User: The target is a Rubisco LSMT substrate-binding domain-containing protein from rosids.

Target sequence: MMEVKSARGKGKGVPQSLRALARILSCTTPQDLDHLVTEAGQTDGRLARRPLQDMNKEIQAHQMLSSLFIRLIEERNTTLMSLDSRDSSSLCERLPVRKQMAQDLLHGELRILKSASAWLENYCFSLT

Starting minibinder: MSEEELRELVEEALETNFEEIKGTLPSPEEVKERLRRQRRVIRRFFAGEPFAPIARYAEEFFRRKMEALERS

The predicted pose of the binder on its target:
């Protein structure tokens, strides 16, 4: 399950904390970082809950996140392909319930990661 | 998202950022100063719940990178 940990265990798209981190990392100059700190001092200071005023940096932040989610998707697909292998007779063939549980977990994670990736792409498109 | 997956995303984002900074800035001292500034901003923005895990992961990353840079 691809959620930021919460009391209810719910996950919705991309965690707000990752978006805030990505926004901070998209501020590439000392001036950008100083402006961000000043903006935080004028609000509650906990996160950049608002889109960055520079829409190019807002897009860049979310494109960075999109590439990270795509990489996680690729890693999960690679693991699924290795679990589908029939060449190991002494390991996975002896424990078919564990193999099926691992496959089910990976499919569930992939569904969530793909939903987050789609949300990120749509968000970036909406800003252009 | 499990805690381990969140840590993986945070560390990979920070590592990608570190490599961009190294490729962009001409000296180790400028790299260190940029990292110190980012560390301060992240501490300020991620204090408290629900963001405390990201602050912890980022702090561990910056500590390791700063120590490595000072040894080199």
């Amino acid at each position: 399950m691809m959620e930021v940990k919460s009391a209810r265990g719910k996950g919705k798209g991309v965690p707000q904390s990752l978006r805030a981190l990505a926004r901070i990392l998209s501020c590439t100059t000392p001036q950008d970082l100083d402006h961000l700190v000043t903006e935080a001092g004028q609000t509650d200071g906990r996160l950049a809950r608002r889109p960055l005023q520079d829409m190019n940096k807002e897009i860049q932040a979310h494109q960075m996140l999109s590439s990270l989610f795509i990489r996680l998707i690729e890693e999960r697909n690679t693991t699924l392909m290795s679990l589908d292998s029939r060449d190991s007779s002494s390991l996975c063939e002896r424990l078919p319930v564990r193999k099926q549980m691992a496959q089910d977990l990976l499919h569930g994670e992939l569904r969530i990661l793909k939903s987050a990736s789609a949300w990120l792409e749509n968000y970036c498109f909406s800003l252009t | 998202m499990s805690e381990e997956e969140l840590r993986e995303l945070v560390e990979e984002a920070l590592e990608t950022n570190f490599e961009e900074i190294k490729g962009t800035l001409p000296s180790p001292e400028e790299v260190k100063e940029r990292l110190r500034r980012q560390r301060r901003v992240i501490r300020r923005f991620f204090a408290g719940e629900p963001f405390a895990p990201i602050a912890r992961y980022a702090e561990e990353f910056f500590r390791r990178k700063m120590e490595a840079l000072e040894r080199s």

Model: All structures and binding effects here are model predictions, so experiments might show something different.

User: What does F46→R do to the binder?

Model: Predicted affinity falls sharply. F46, in the binder's second helix, lies against the target's S17, A20, L21 and I24, whereas the arginine variant cannot be placed reliably. A charge probably suits this largely nonpolar patch poorly. The starting design remains the running best.

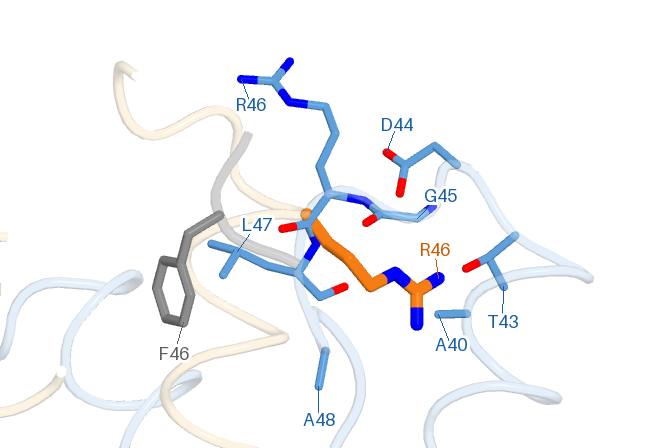
F46→R overlaid on the earlier pose near target R46, L47 and A48, with the old side chain gray, the new one orange and target residues blue. Throughout, dashed lines are the polar contacts of just the one model drawn; the discussion ignores those that don't recur across predictions.

User: What about E8→D + R34→I + V41→P + F51→E?

Model: The modelled interface deteriorates, so the variant is dropped. The binder loses E8's contact with target L72, R34's hydrogen bond to the target's T28 backbone and R37's salt bridge with target D34. P41 keeps only target L33 and may distort the second helix. E51 trades target S17 for a salt bridge with target R46, but no replacement's share can be separated out.

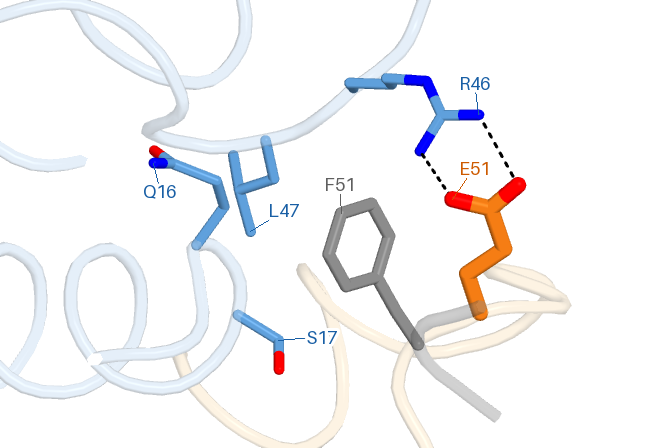
F51→E beside target Q16, S17, R46 and L47.

User: And F51→M alone?

Model: Predicted binding is much stronger, making this the running best. F51, in the third helix, rests on target S17, while methionine finds no lasting partner. The contacts do not explain the gain.

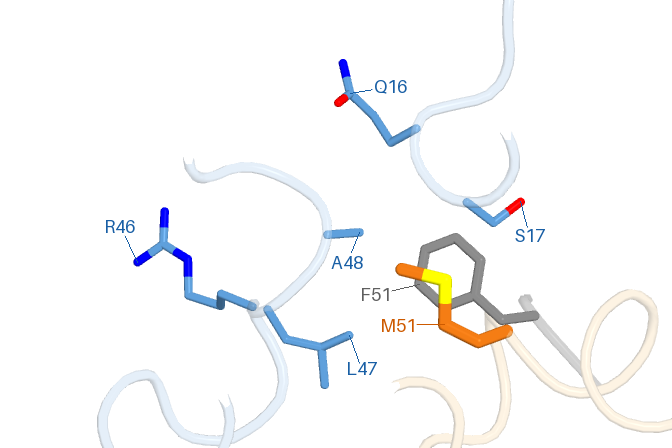
F51→M with target S17, R46, L47 and A48.

User: How does T16→S fare?

Model: It is predicted to be harmless, with no gain to carry forward. T16, in the first helix, only grazes target R71, and serine makes no consistent contact, so the lost methyl group probably contributes little.

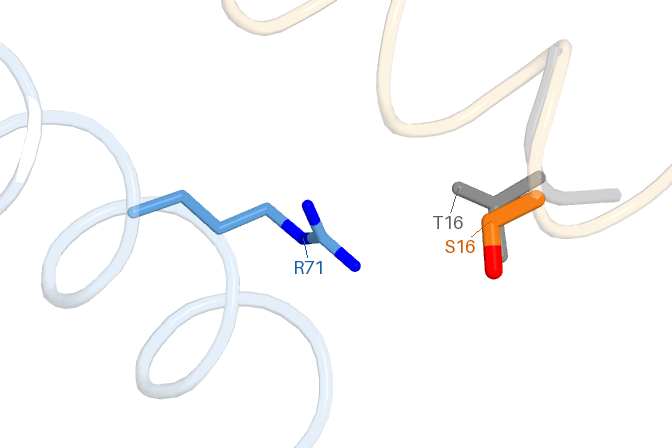
T16→S near target R71.

User: What happens with V41→I?

Model: This variant underperforms in silico and is set aside. Valine in the second helix nestles among target I24, L33 and V37, but isoleucine retains only L33. The site may be too snug for an extra carbon.

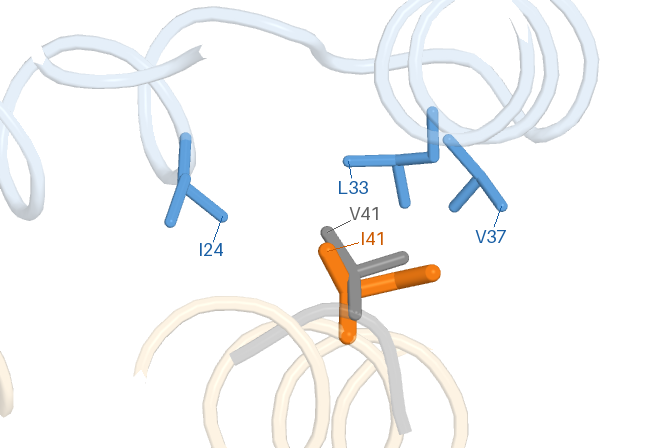
V41→I with target I24, L33 and V37.

User: And E5→I?

Model: Predicted affinity rises, and this becomes the running best. E5 in the first helix puts a negative charge near target E109, while isoleucine packs against that same residue. Relief from repulsion is the likely benefit, even though binder E12 loses its packing on target L68 and R71.

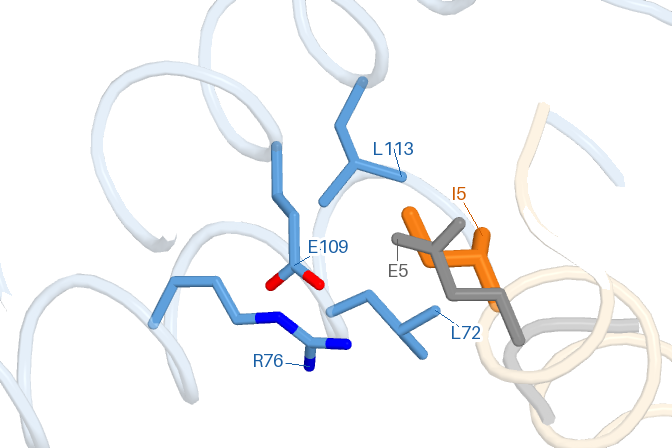
E5→I among target L72, R76, E109 and L113.

User: What does A13→L do?

Model: Predicted binding is about the same, so A13 stays. Alanine touches target M64, and leucine also reaches L21, A22, L25 and L65. There seems to be room here, but the added contacts bring no evident benefit.

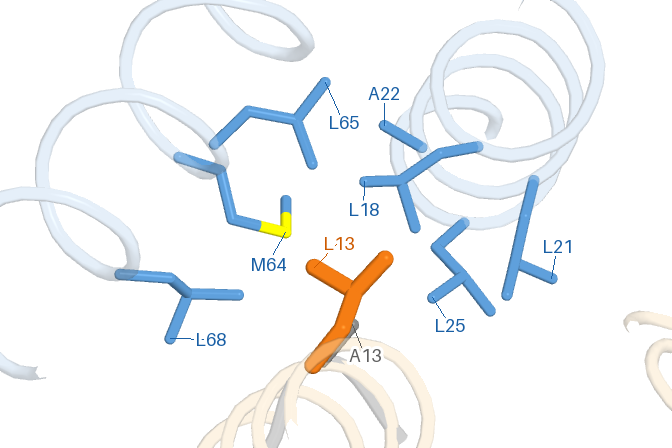
A13→L amid target L21, A22, L25, M64 and L65.

User: What about E12→D + A13→D + L14→K + F45→M?

Model: The set is predicted to be very harmful and is discarded. No dependable binding arrangement emerges. In the running best, E12 pairs with target R71, A13 touches target M64, L14 covers target L25, and F45 meets target I24, L36, A40 and A48. Charges at the nonpolar binder positions 13 and 14 are plausible causes, though neither is tested alone.

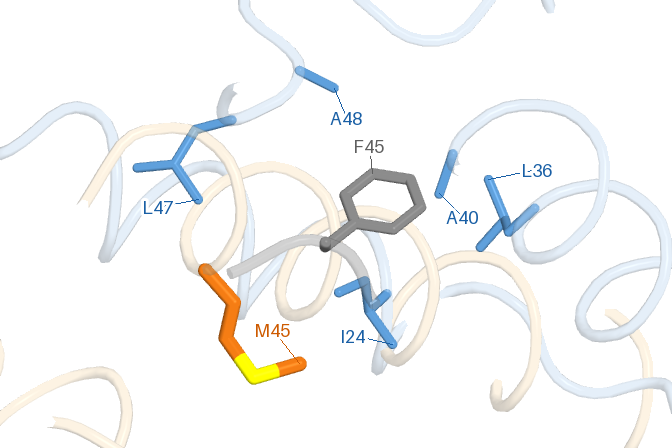
F45→M overlaid on the earlier pose, with target I24, L36, A40 and A48.

User: How about I5→Y + L9→F + R34→M + R44→F?

Model: The modelled interface deteriorates badly, and the running best stands. The binder shifts, with Y5 meeting target L72 and E75 instead of E109. Position 9 leaves target L18, F69 and L72 for L21, M64 and L65, keeping L68. M34 packs around target T28 without arginine's hydrogen bond, and F44 loses R44's contact with target V37. Any of these could contribute.

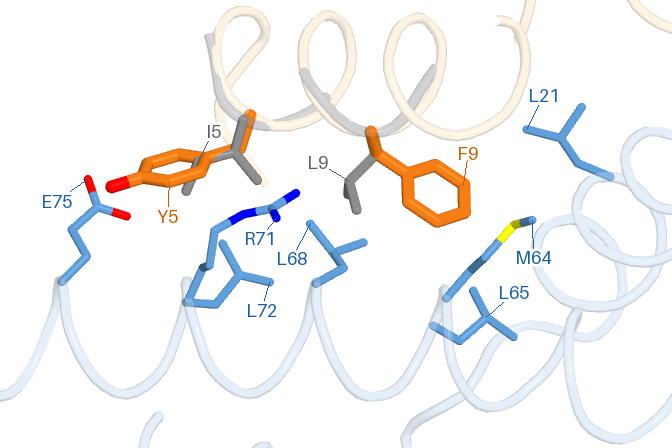
L9→F and I5→Y near target L21, M64, L68, L72 and E75, with the old binder laid onto the new pose.

User: What does L9→F do by itself?

Model: Predicted affinity holds roughly level, and L9 is retained. The binder again shifts, with F9 settling on target L25, M64, L65 and L68, while binder M1 leaves target P15 and F69. The ring is apparently accommodated by repositioning, so it cannot alone account for the previous variant's decline.

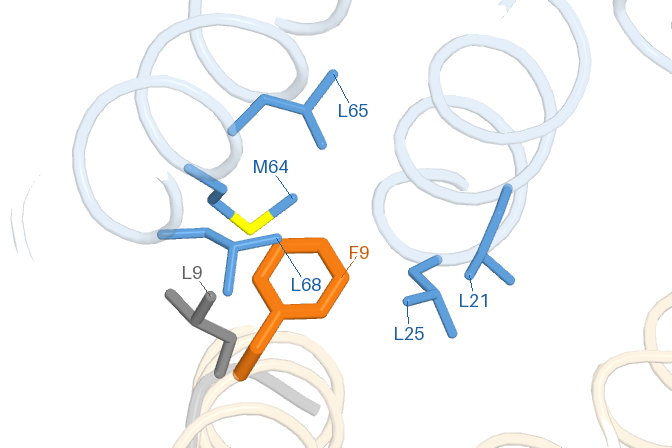
L9→F near target L25, M64, L65 and L68, with the old binder laid onto the new pose.

User: And R37→M + F45→N + M51→F + I54→V?

Model: This variant outperforms the running best in silico and takes its place. N45 exchanges F45's nonpolar contacts with target I24, L36 and A40 for hydrogen bonds with the target's L47, A48 and R49. Its amide plausibly suits the backbone available there. M37 keeps the packing on target P30 and L33 but gives up the salt bridge with target D34. The restored F51 touches target S17 and R49, and V54 keeps target S17 while losing L18. The credit belongs to the set as a whole.

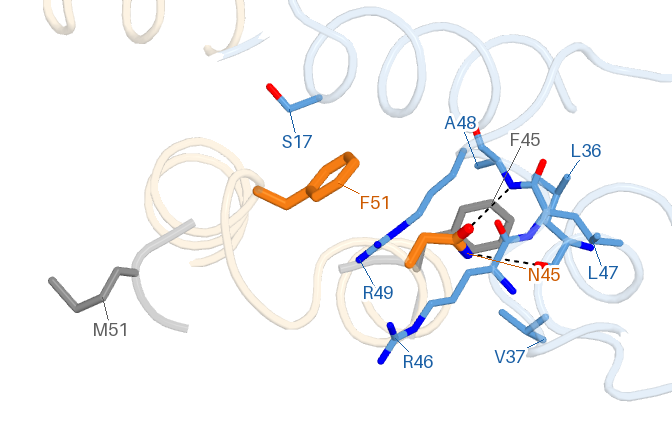
F45→N and M51→F with target S17, R46, L47, A48 and R49.

User: What comes of I5→W + L9→F + T16→E + Q38→Y?

Model: Predicted binding is far weaker, so none of it is kept. The variant's placement is uncertain. Larger rings replace I5 at target E109, L9 among target L18, L68, F69 and L72, and Q38 at target L33, while peripheral T16 gains a charge. Crowding is possible, but F9 was tolerated alone earlier.

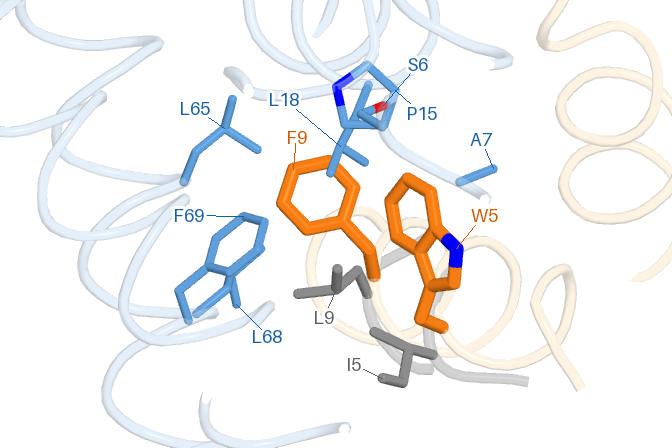
L9→F and I5→W overlaid on the earlier pose, near target P15, L18, L68 and F69.

User: What about R34→S + Q38→W + R44→G + A47→L?

Model: Predicted affinity drops steeply, and the running best is unchanged. The variant has no trustworthy docked position. It removes the arginine that bonds to the target's T28 backbone, along with R44, which pairs with target E39 and bonds to the target's D44 backbone. It also enlarges Q38 at target L33 and the loop residue A47, whose backbone bonds to target R49. Losing those arginines may matter, but the cause is not isolated.

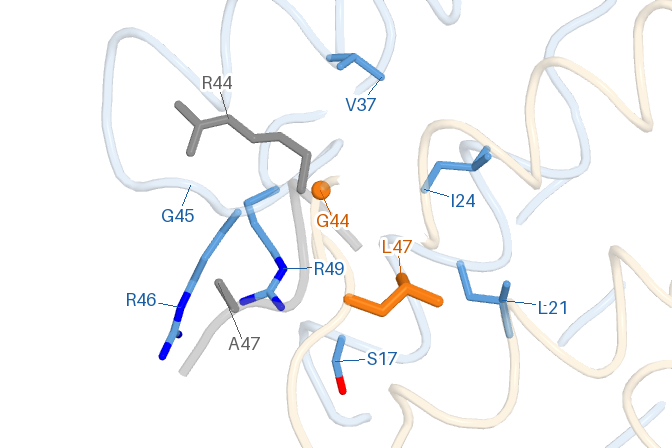
R44→G and A47→L near target V37, G45, R46 and R49.

User: How does R40→K compare?

Model: The modelled interface is about as good as before, and R40 stays. Arginine forms a salt bridge with target D34, which lysine merely brushes. That pairing appears dispensable, at least while the positive charge remains.

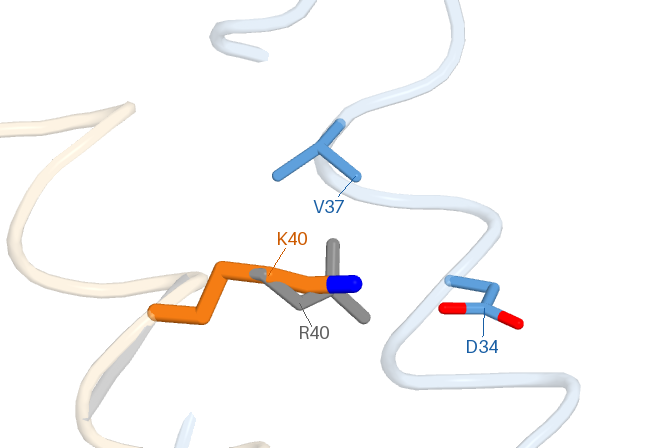
R40→K beside target D34 and V37.

User: And E8→K?

Model: The reversal is predicted to be harmless but is not adopted. E8 touches target L72 and pairs with target R76 while sitting near the like-charged E75. Lysine pairs with target E75 and sits near R76 instead. Each charge gets an attraction and a repulsion, which probably even out.

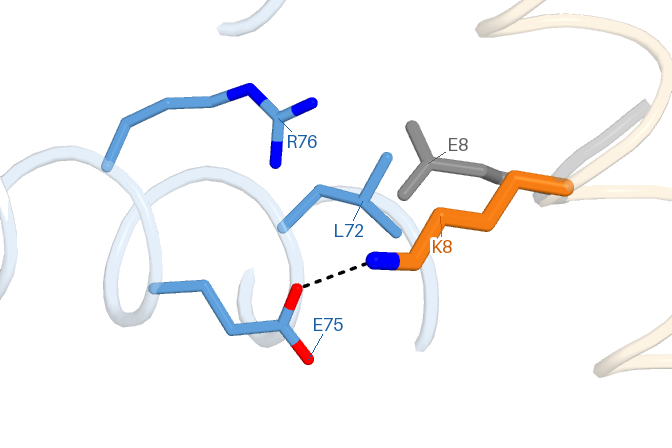
E8→K with target L72, E75 and R76.

User: What does F46→T do?

Model: Predicted binding changes little, and F46 is kept. Threonine gives up the ring's contacts with target S17, A20, L21 and I24 and just skims target R49. Binder N45 now reaches target I24, perhaps compensating. The ring is evidently not essential in this design, so arginine's earlier effect may reflect its charge or length.

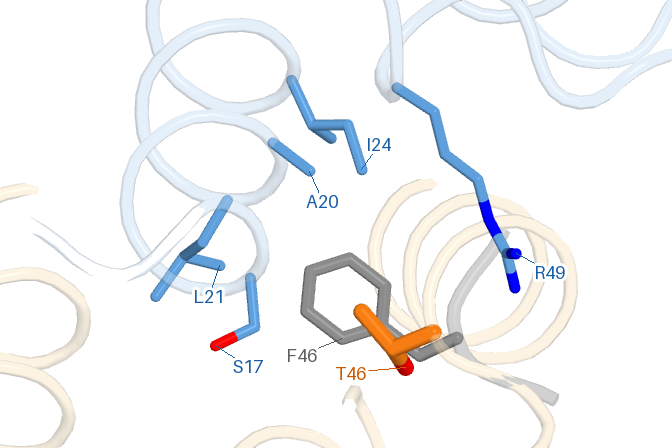
F46→T with target S17, A20, L21, I24 and R49.

User: What about L9→M + E12→D + F46→D + F51→V?

Model: It underperforms by a wide margin in silico and is dropped. The binder moves, M9 loses target L68, and D12 keeps the salt bridge with target R71 but not the packing on L68 and R71. Neither D46 nor V51 holds a contact. A charge at binder position 46 is again suspect, though the other replacements prevent a firm conclusion.

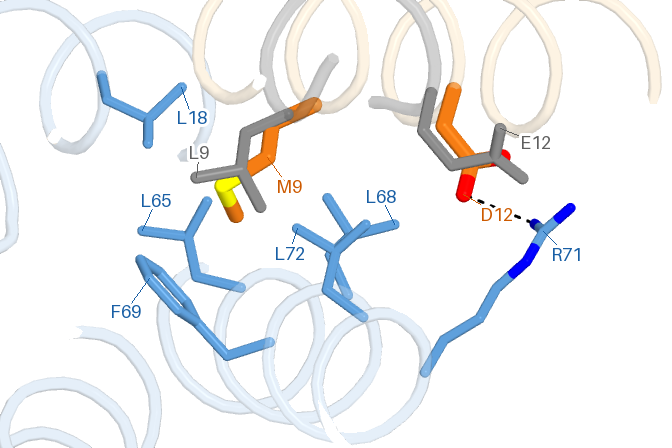
L9→M and E12→D with target L18, L68, F69, R71 and L72.

User: Which design comes out best, and what does this target want?

Model: The best carries E5→I + R37→M + F45→N + I54→V, with position 51 back to phenylalanine. Its predicted binding is much stronger than the starting design's, and its interface is modelled with confidence.

Final sequence: MSEEILRELVEEALETNFEEIKGTLPSPEEVKERLRMQRRVIRRNFAGEPFAPVARYAEEFFRRKMEALERS

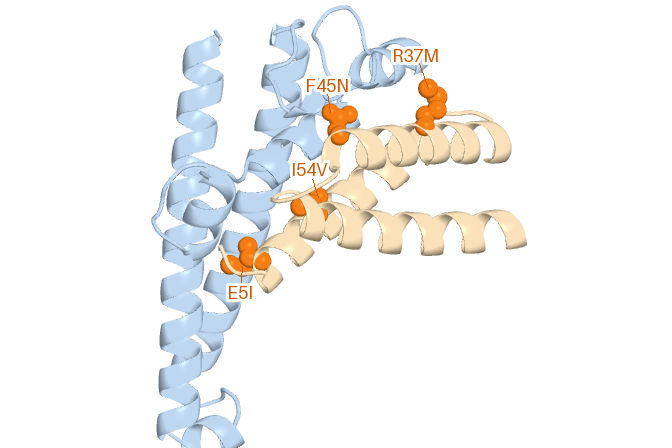
The final complex, with the target pale blue, the binder pale orange and side chains that differ from the start as orange spheres.

The predictions favor a nonpolar core built from the binder's first two helices. L9 sits among target L18, L68, F69 and L72, while V10, L14, I42 and F46 cover target L21, I24 and L25. Binder position 41 prefers valine to isoleucine, and position 5 prefers isoleucine to glutamate beside target E109.

Around that core, the favored design has polar side chains: E12 pairs with target R71, R34 bonds to the target's T28 backbone, R44 pairs with target E39, and N45 bonds to the backbone of target L47 and A48. Their individual worth is untested. Binder positions 8, 13, 16 and 40 tolerate the single replacements tried, and methionine at 51 is predicted to help in the starting design for reasons that remain unclear.

The predictions argue against charge at binder position 46 and, less directly, against charges at 13 and 14, several bulky rings added together, or removing R34 and R44 together. Extra contacts alone do not ensure stronger predicted binding.